Target, DUF721 domain-containing protein: MDDPVPITRSLDNIMKSLRGTDRIQVGGLFSKWDDAVGAQISAHVKPIKLDKGTLLVEADEAAWATQVKFLSDTIISRLHDVARVDIDRVEVRVKSARRGR

Starting nanobody, numbered sequentially along its chain: DVQLVESGGGLVQPGGSLRLSCAASGFTFSRVLMSWFRQAPGKEREFIGAINESGRSKTYAVSEKGRFTISRDNSKNTLYLQMNSLRPEDTAVYYCAAGLVVNVDNDFSLVDYWGQGTLVTVSS

Backbone model:
Amino acid sequence: MDDPVPITRSLDNIMKSLRGTDRIQVGGLFSKWDDAVGAQISAHVKPIKLDKGTLLVEADEAAWATQVKFLSDTIISRLHDVARVDIDRVEVRVKSARRGR
Amino acid sequence: DVQLVESGGGLVQPGGSLRLSCAASGFTFSRVLMSWFRQAPGKEREFIGAINESGRSKTYAVSEKGRFTISRDNSKNTLYLQMNSLRPEDTAVYYCAAGLVVNVDNDFSLVDYWGQGTLVTVSS
């Protein structure tokens, strides 16, 4: 019934790190993040990773996470238009005081 | 050739209601986040609320909770603000806006277009 975590997860990460297309999309996203979301959002919300069409971002406060959730469709549209990156959804987490070192 | 034209402002008594409209043209309305703002004499422009592209999600300034309702009709390219239980302190010029807005820090630098405004006066 319950399966262990597949070994293929590690291989997927390696393949993503080697693909030029994935590196180009991630580079465009990170270099254009400020332009896409504006200075205030980018100061409080950082892109962390793009995985299987899901962009994980980290907000420094819960209020900023709430703003990002509200703006999800707008952010996706602006990343497409400004950074030429296609993502399917945005997930947000709030930075904890001591997130695992 | 982008135009946002507010209408429906006027004089209303305290406790009354008013519905503002914003007619949009020159862009694909259904793909743009829309907002309402106001500016009272001698004060900075103040965020009222925003509605996402589909109209399914809305956010409001804390001070406006419960009295104002934002809606949109994408088939008519029109944004609405229903204002109830109006008070003299609601007297302001009301503006619609198109573009990304941030409610937390009052950051409006990514608003693409502003309307010219409609005056609402709440007085006995």

All structures and binding effects described here are inferred by computation; none is measured.

## Variant 1: E53→Y

Swapping E53→Y in the binder's CDR2 is predicted to be harmful compared with the starting design. E53 hydrogen bonds to target T74, although it lies near the like charge of target D73. Tyrosine removes that charge, but the variant cannot be placed reliably on the target. Losing the hydrogen bond or adding a bulky ring may cost more than the repulsion does. The starting design remains the template, the best design so far, on which new swaps are made.

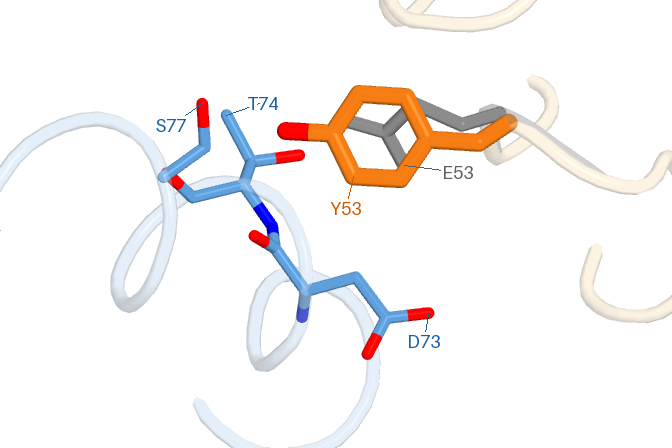
E53→Y overlaid on the template's pose, with the old side chain in gray, the new one in orange and target D73, T74 and S77 in blue. Each close-up shows one of several predicted models, with close polar atoms joined by dashes; only those that persist from model to model count as bonds in the text.

## Variant 2: T59→Y

T59→Y, also in CDR2, is predicted to be harmful. The threonine is one of several binder side chains gathered around target F70, and with tyrosine no convincing complex forms in the model. There may be too little room beside F70 for another aromatic ring. The template keeps T59.

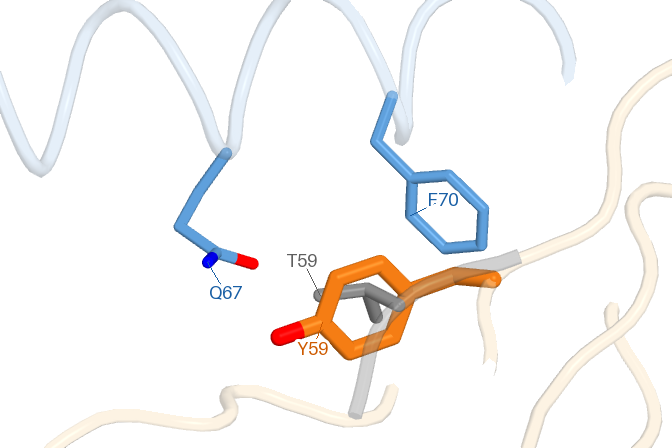
T59→Y beside target Q67 and F70.

## Variant 3: K58→M and V104→L

Together, K58→M in CDR2 and V104→L in CDR3 are predicted to be very helpful. Binder position 58 only grazes target F70 with either residue. V104 rests against target W64, while the longer leucine reaches target A63 as well. Elsewhere, binder L33 gains packing against target T74, and binder E53 against target D73.

Fuller coverage of a nonpolar patch by leucine is a plausible explanation, though neither swap is tested alone. Both enter the template.

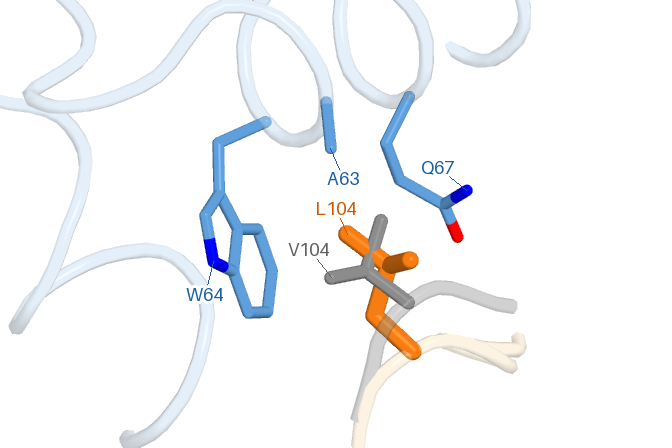
V104→L with target A63, W64 and Q67.

## Variant 4: L104→F

The single CDR3 swap L104→F is predicted to be very harmful. Leucine fits against target A63 and W64, whereas phenylalanine leaves the binder without a dependable pose. Both are hydrophobic, so shape is the likely problem: a broad, rigid ring may not fit where a branched aliphatic chain does. L104 stays.

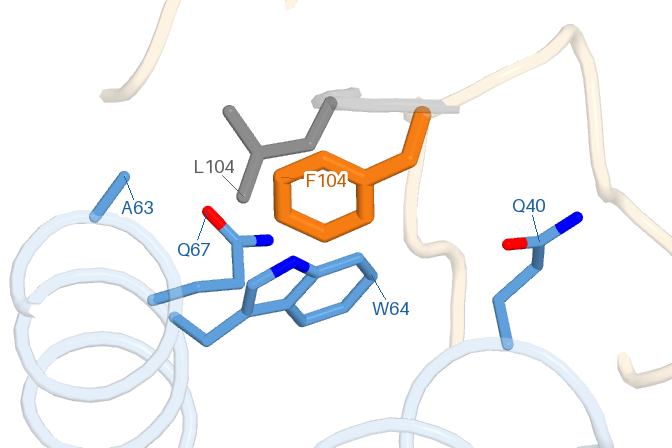
L104→F near target Q40, A63, W64 and Q67.

## Variant 5: M58→A and D105→N

Combining M58→A in CDR2 with D105→N in CDR3 is predicted to be helpful. Alanine, like methionine, makes only marginal contact with target F70. N105 retains the aspartate's packing against target Q40 and W64 and adds a hydrogen bond to Q40, while binder L110 loses its packing against target R78.

Unlike aspartate, asparagine has a neutral side chain that can both donate and accept hydrogen bonds, which may suit a partly covered site beside glutamine. Its contribution cannot be separated from that of A58, and both are carried forward.

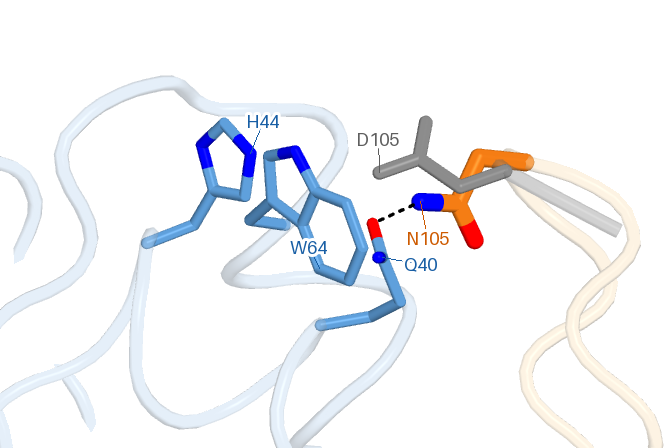
D105→N alongside target Q40, H44 and W64.

## Variant 6: A50→V and L110→F

A50→V in CDR2, paired with L110→F in CDR3, is predicted to be very harmful. In the template, A50 sits against target F70, and L110 only brushes target V37, G38 and R78. The variant has no well-defined placement. Both swaps add bulk, so crowding at either site could be responsible, and neither is kept.

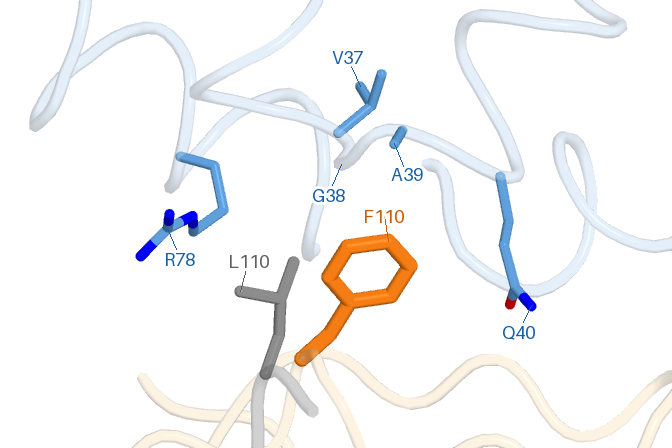
L110→F with target V37, G38, A39, Q40 and R78.

## Variant 7: S57→T and N105→D

This variant carries S57→T in CDR2 and N105→D in CDR3, and is predicted to be very harmful. S57 contacts target F70, while N105 lies against target Q40 and W64 and hydrogen bonds to Q40. After the swaps, the binding geometry is uncertain.

Returning to aspartate probably gives up that hydrogen bond, but earlier templates form an interface with D105. Threonine's extra methyl group near F70 may therefore contribute too. The template is unchanged.

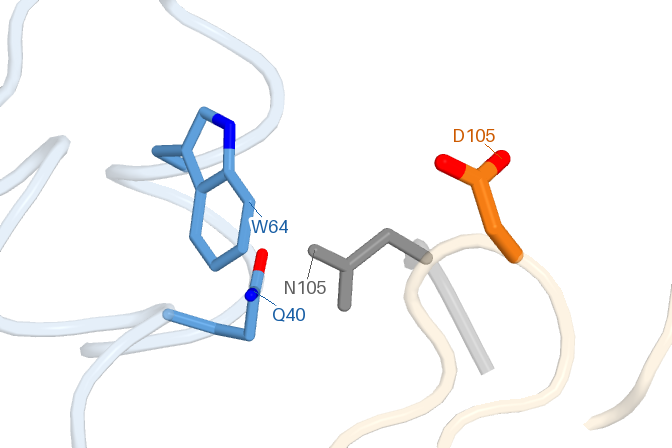
N105→D superimposed on the template's pose, next to target Q40 and W64.

## Variant 8: E53→H and L110→F

Making E53→H in CDR2 along with L110→F in CDR3 is predicted to be very harmful. E53 packs against target D73 and T74 and hydrogen bonds to both the side chain and backbone of T74. L110 skims target V37, G38 and R78.

No reliable complex emerges, and the pair is dropped. Histidine may be unable to reproduce glutamate's hydrogen bonds, but L110→F is shared with variant 6 and could also account for the loss.

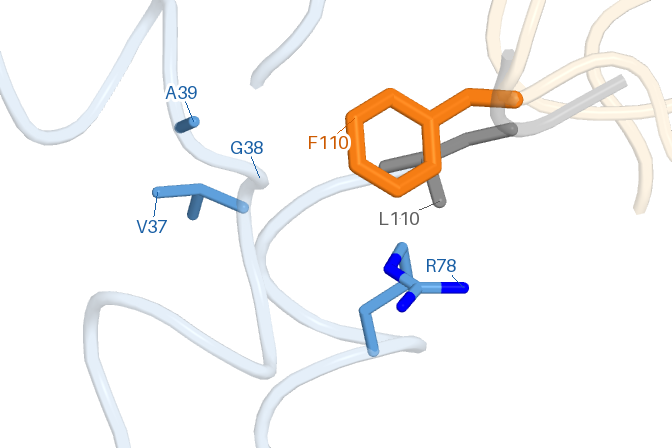
L110→F laid onto the template's pose, near target V37, G38, A39 and R78.

## Variant 9: A50→Y and E53→T

Two CDR2 swaps, A50→Y and E53→T, are jointly predicted to be very harmful. Tyrosine puts a large ring where only a methyl group meets target F70. Threonine is shorter than glutamate and may not reach its hydrogen-bonding partners on target T74. Either could explain why the model finds no trustworthy pose. The template retains A50 and E53.

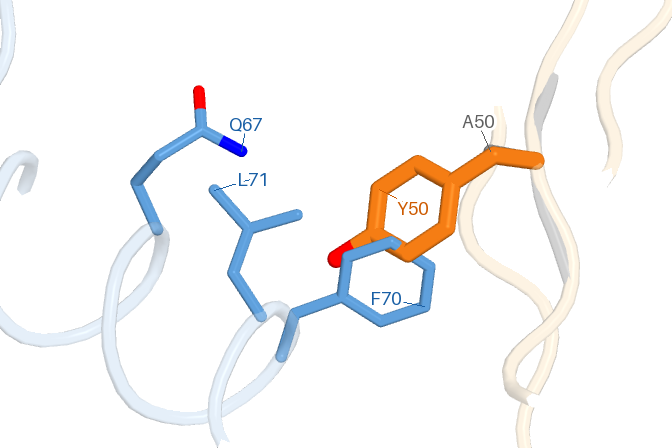
A50→Y overlaid on the template's pose, with target Q67, F70 and L71.

## Variant 10: V32→N

In CDR1, V32→N is predicted to be helpful. Neither residue makes a persistent contact with the target, and the only change elsewhere is that binder V102 stops packing against target Q67. The contacts do not explain the gain, although an indirect effect on loop shape is possible. N32 joins the template.

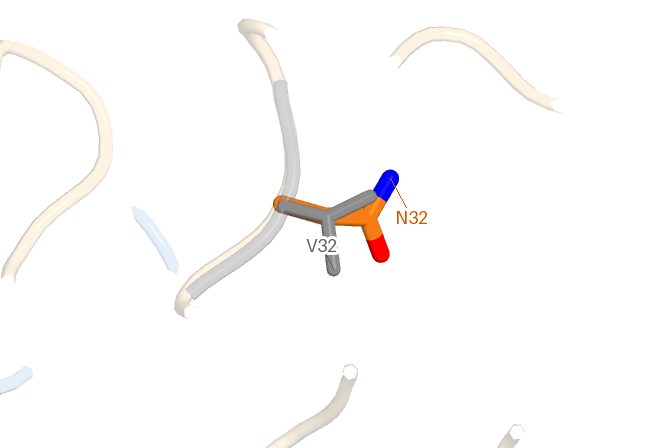
V32→N, with no target residue close enough to be drawn.

## Variant 11: A58→M and T59→V

The neighboring CDR2 swaps A58→M and T59→V are predicted to be harmless, leaving the design about level with the template. Position 58 still has only glancing contact with target F70, and valine packs against that ring as threonine does. Binder V102 regains contact with target Q67.

Valine has nearly the shape of threonine but no hydroxyl group. Read alongside T59→Y, this suggests that size matters more than polarity at position 59. With no clear gain, the template stays as it is.

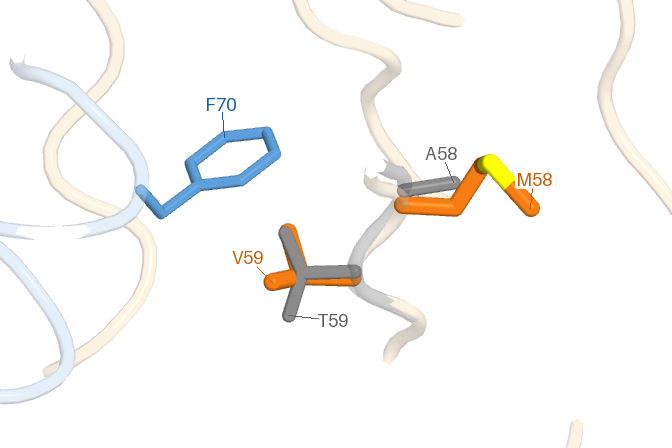
T59→V and A58→M beside target F70.

## Variant 12: L104→D and D107→P

Within CDR3, L104→D plus D107→P is predicted to be very harmful. L104 covers target A63 and W64, and its backbone hydrogen bonds to target Q67. D107 rests against target Q40.

The variant cannot be positioned with confidence. Aspartate would bring a charge onto a nonpolar patch, and proline restricts the backbone and could reshape the loop. Neither swap is carried forward.

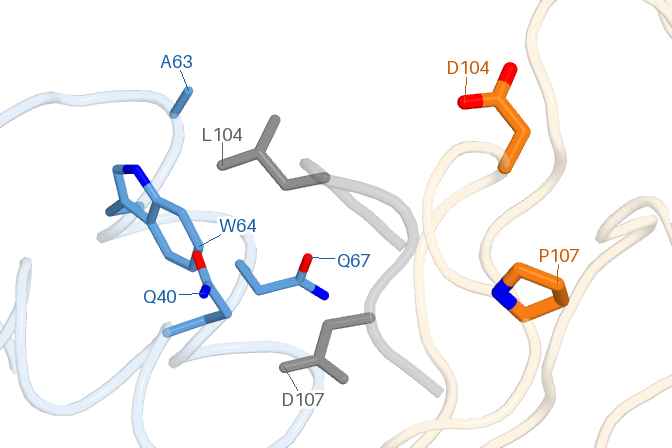
L104→D and D107→P superimposed on the template's pose, with target Q40, A63, W64 and Q67.

## Variant 13: L33→V and I51→L

The combination of L33→V in CDR1 and I51→L in CDR2 is predicted to be very harmful. L33 lies against target F70, which I51 hardly reaches. Although both swaps are chemically conservative, no clear binding mode remains. Valine may be too short to meet the ring, or leucine at 51 may disturb the packing that supports CDR2. The template keeps L33 and I51.

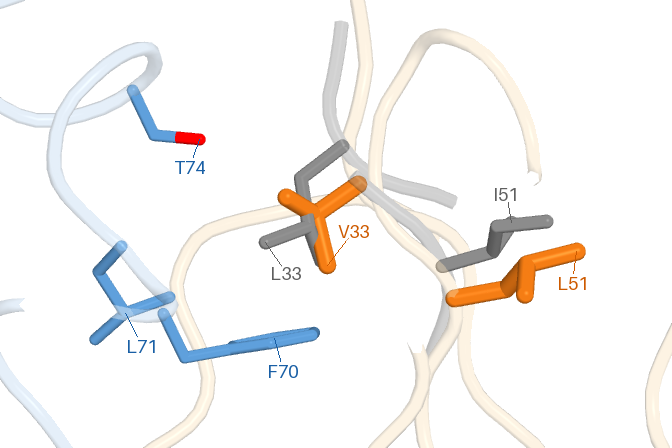
L33→V and I51→L near target F70, L71 and T74.

## Variant 14: I51→Y and N103→L

I51→Y in CDR2 with N103→L in CDR3 is predicted to be very harmful. Position 51 loses its faint contact with target F70. N103 hydrogen bonds to target Q67 through both backbone and side chain, while leucine keeps only the backbone bond and packs against F70.

The surrounding interface also shifts. Binder E53 no longer sits against target D73 or bonds to the backbone of target T74. New hydrogen bonds link the binder's L33 backbone to T74, its N52 to the F70 backbone and its S54 backbone to D73. These apparently fail to compensate for what is lost, and either swap could drive the rearrangement. Both are set aside.

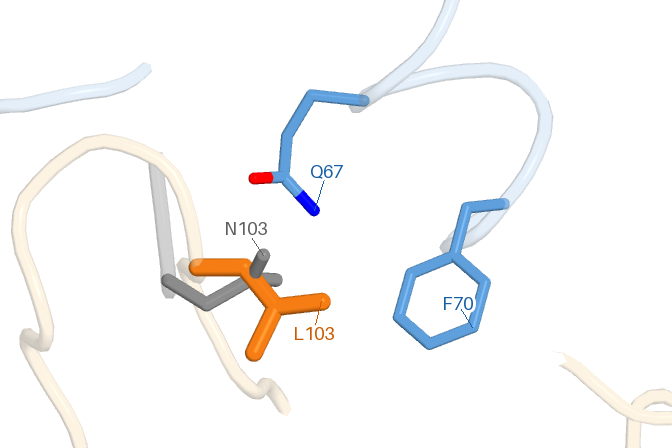
N103→L with target Q67 and F70.

## Variant 15: E53→K and N103→D

Introducing E53→K in CDR2 and N103→D in CDR3 is predicted to be very harmful. The original residues hydrogen bond to target T74 and Q67, respectively, and the variant has no dependable pose.

Lysine might attract target D73, but its side chain cannot accept hydrogen bonds as glutamate does. Aspartate at 103, in turn, lacks the donor group that asparagine can offer Q67. Either loss could matter, and the template is retained.

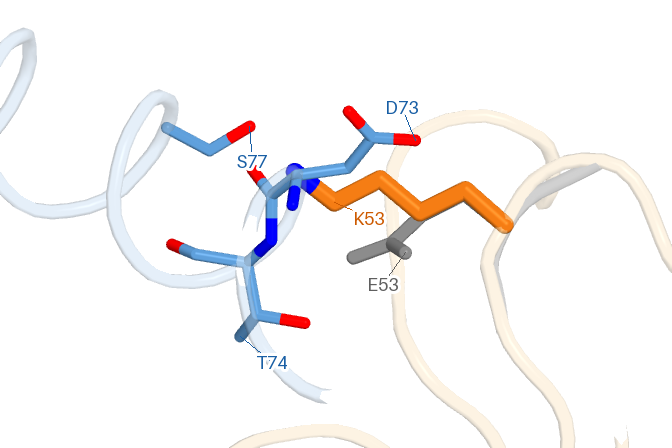
E53→K laid onto the template's pose, beside target D73, T74 and S77.

## Variant 16: N103→S

On its own, N103→S in CDR3 is predicted to be harmless, with essentially no change from the template. Serine preserves both the backbone and side-chain hydrogen bonds to target Q67. Its hydroxyl can donate and accept, like asparagine's amide, so that ability may matter more here than length. The template keeps N103.

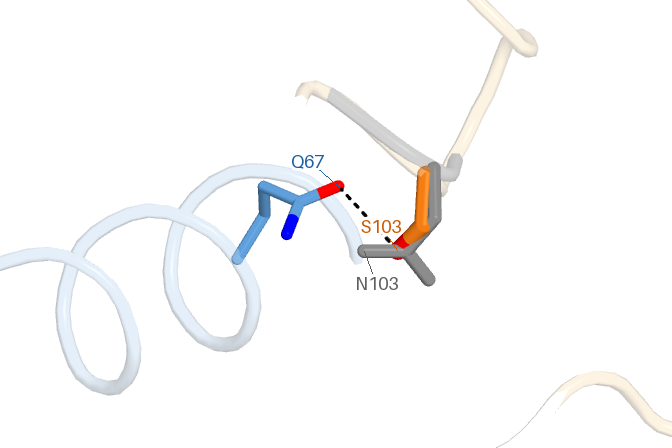
N103→S next to target Q67.

## Variant 17: N52→H and L100→Q

Pairing N52→H in CDR2 with L100→Q in CDR3 is predicted to be very harmful. N52 only lightly contacts target F70, whereas L100 packs against target T74 and R78. The model yields no convincing arrangement for the variant. Polar glutamine may be a poor partner for the T74 methyl group and the aliphatic stem of R78, though histidine could also crowd F70. Neither swap is adopted.

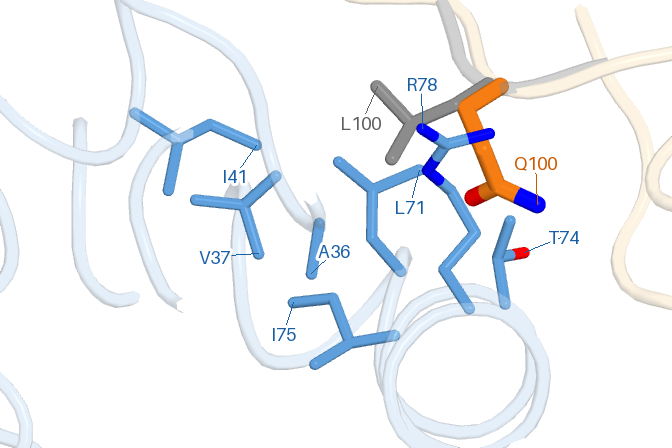
L100→Q overlaid on the template's pose, among target residues including V37, I41, L71, T74 and R78.

## The best design

Variant 10 is the best overall: DVQLVESGGGLVQPGGSLRLSCAASGFTFSRNLMSWFRQAPGKEREFIGAINESGRSATYAVSEKGRFTISRDNSKNTLYLQMNSLRPEDTAVYYCAAGLVVNLNNDFSLVDYWGQGTLVTVSS

It differs from the start by V32→N, K58→A, V104→L and D105→N. Together these swaps are predicted to be very helpful, and the resulting interface is modelled with confidence.

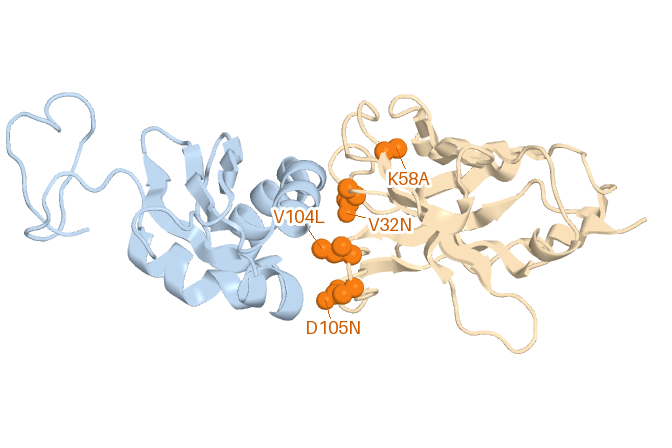
The final complex, with the target in pale blue, the binder in pale orange and the side chains that differ from the start as orange spheres.

## What this target wants from a binder

The predictions favor close packing around target F70 and W64, supported by hydrogen bonds across a largely helical surface. Binder L33, A50, S57 and T59 surround F70, combining one leucine with several small side chains. Valine appears acceptable at 59, while tyrosine is disfavored.

In CDR3, the favored pattern uses aliphatic residues for packing: binder L100 against target T74 and R78, V102 against target I41 and W64, and L104 against target A63 and W64. Neutral polar residues supply hydrogen bonds, with asparagine or serine at 103 for target Q67 and asparagine at 105 for target Q40. Binder D107 also rests against Q40.

The predictions also favor keeping binder E53, which hydrogen bonds to target T74 despite the nearby negative charge of target D73. They prefer asparagine to valine at binder position 32, even without a steady target contact.

The clearest swaps to avoid, each predicted to be harmful alone, are tyrosine at binder position 53 or 59 and especially phenylalanine at 104. Added bulk at 50, 57 or 110, a shorter residue at 33, changes at 51 or 52, polar replacements for L100 or L104, leucine or aspartate at 103 and proline at 107 also look unfavorable, but that evidence comes only from paired swaps.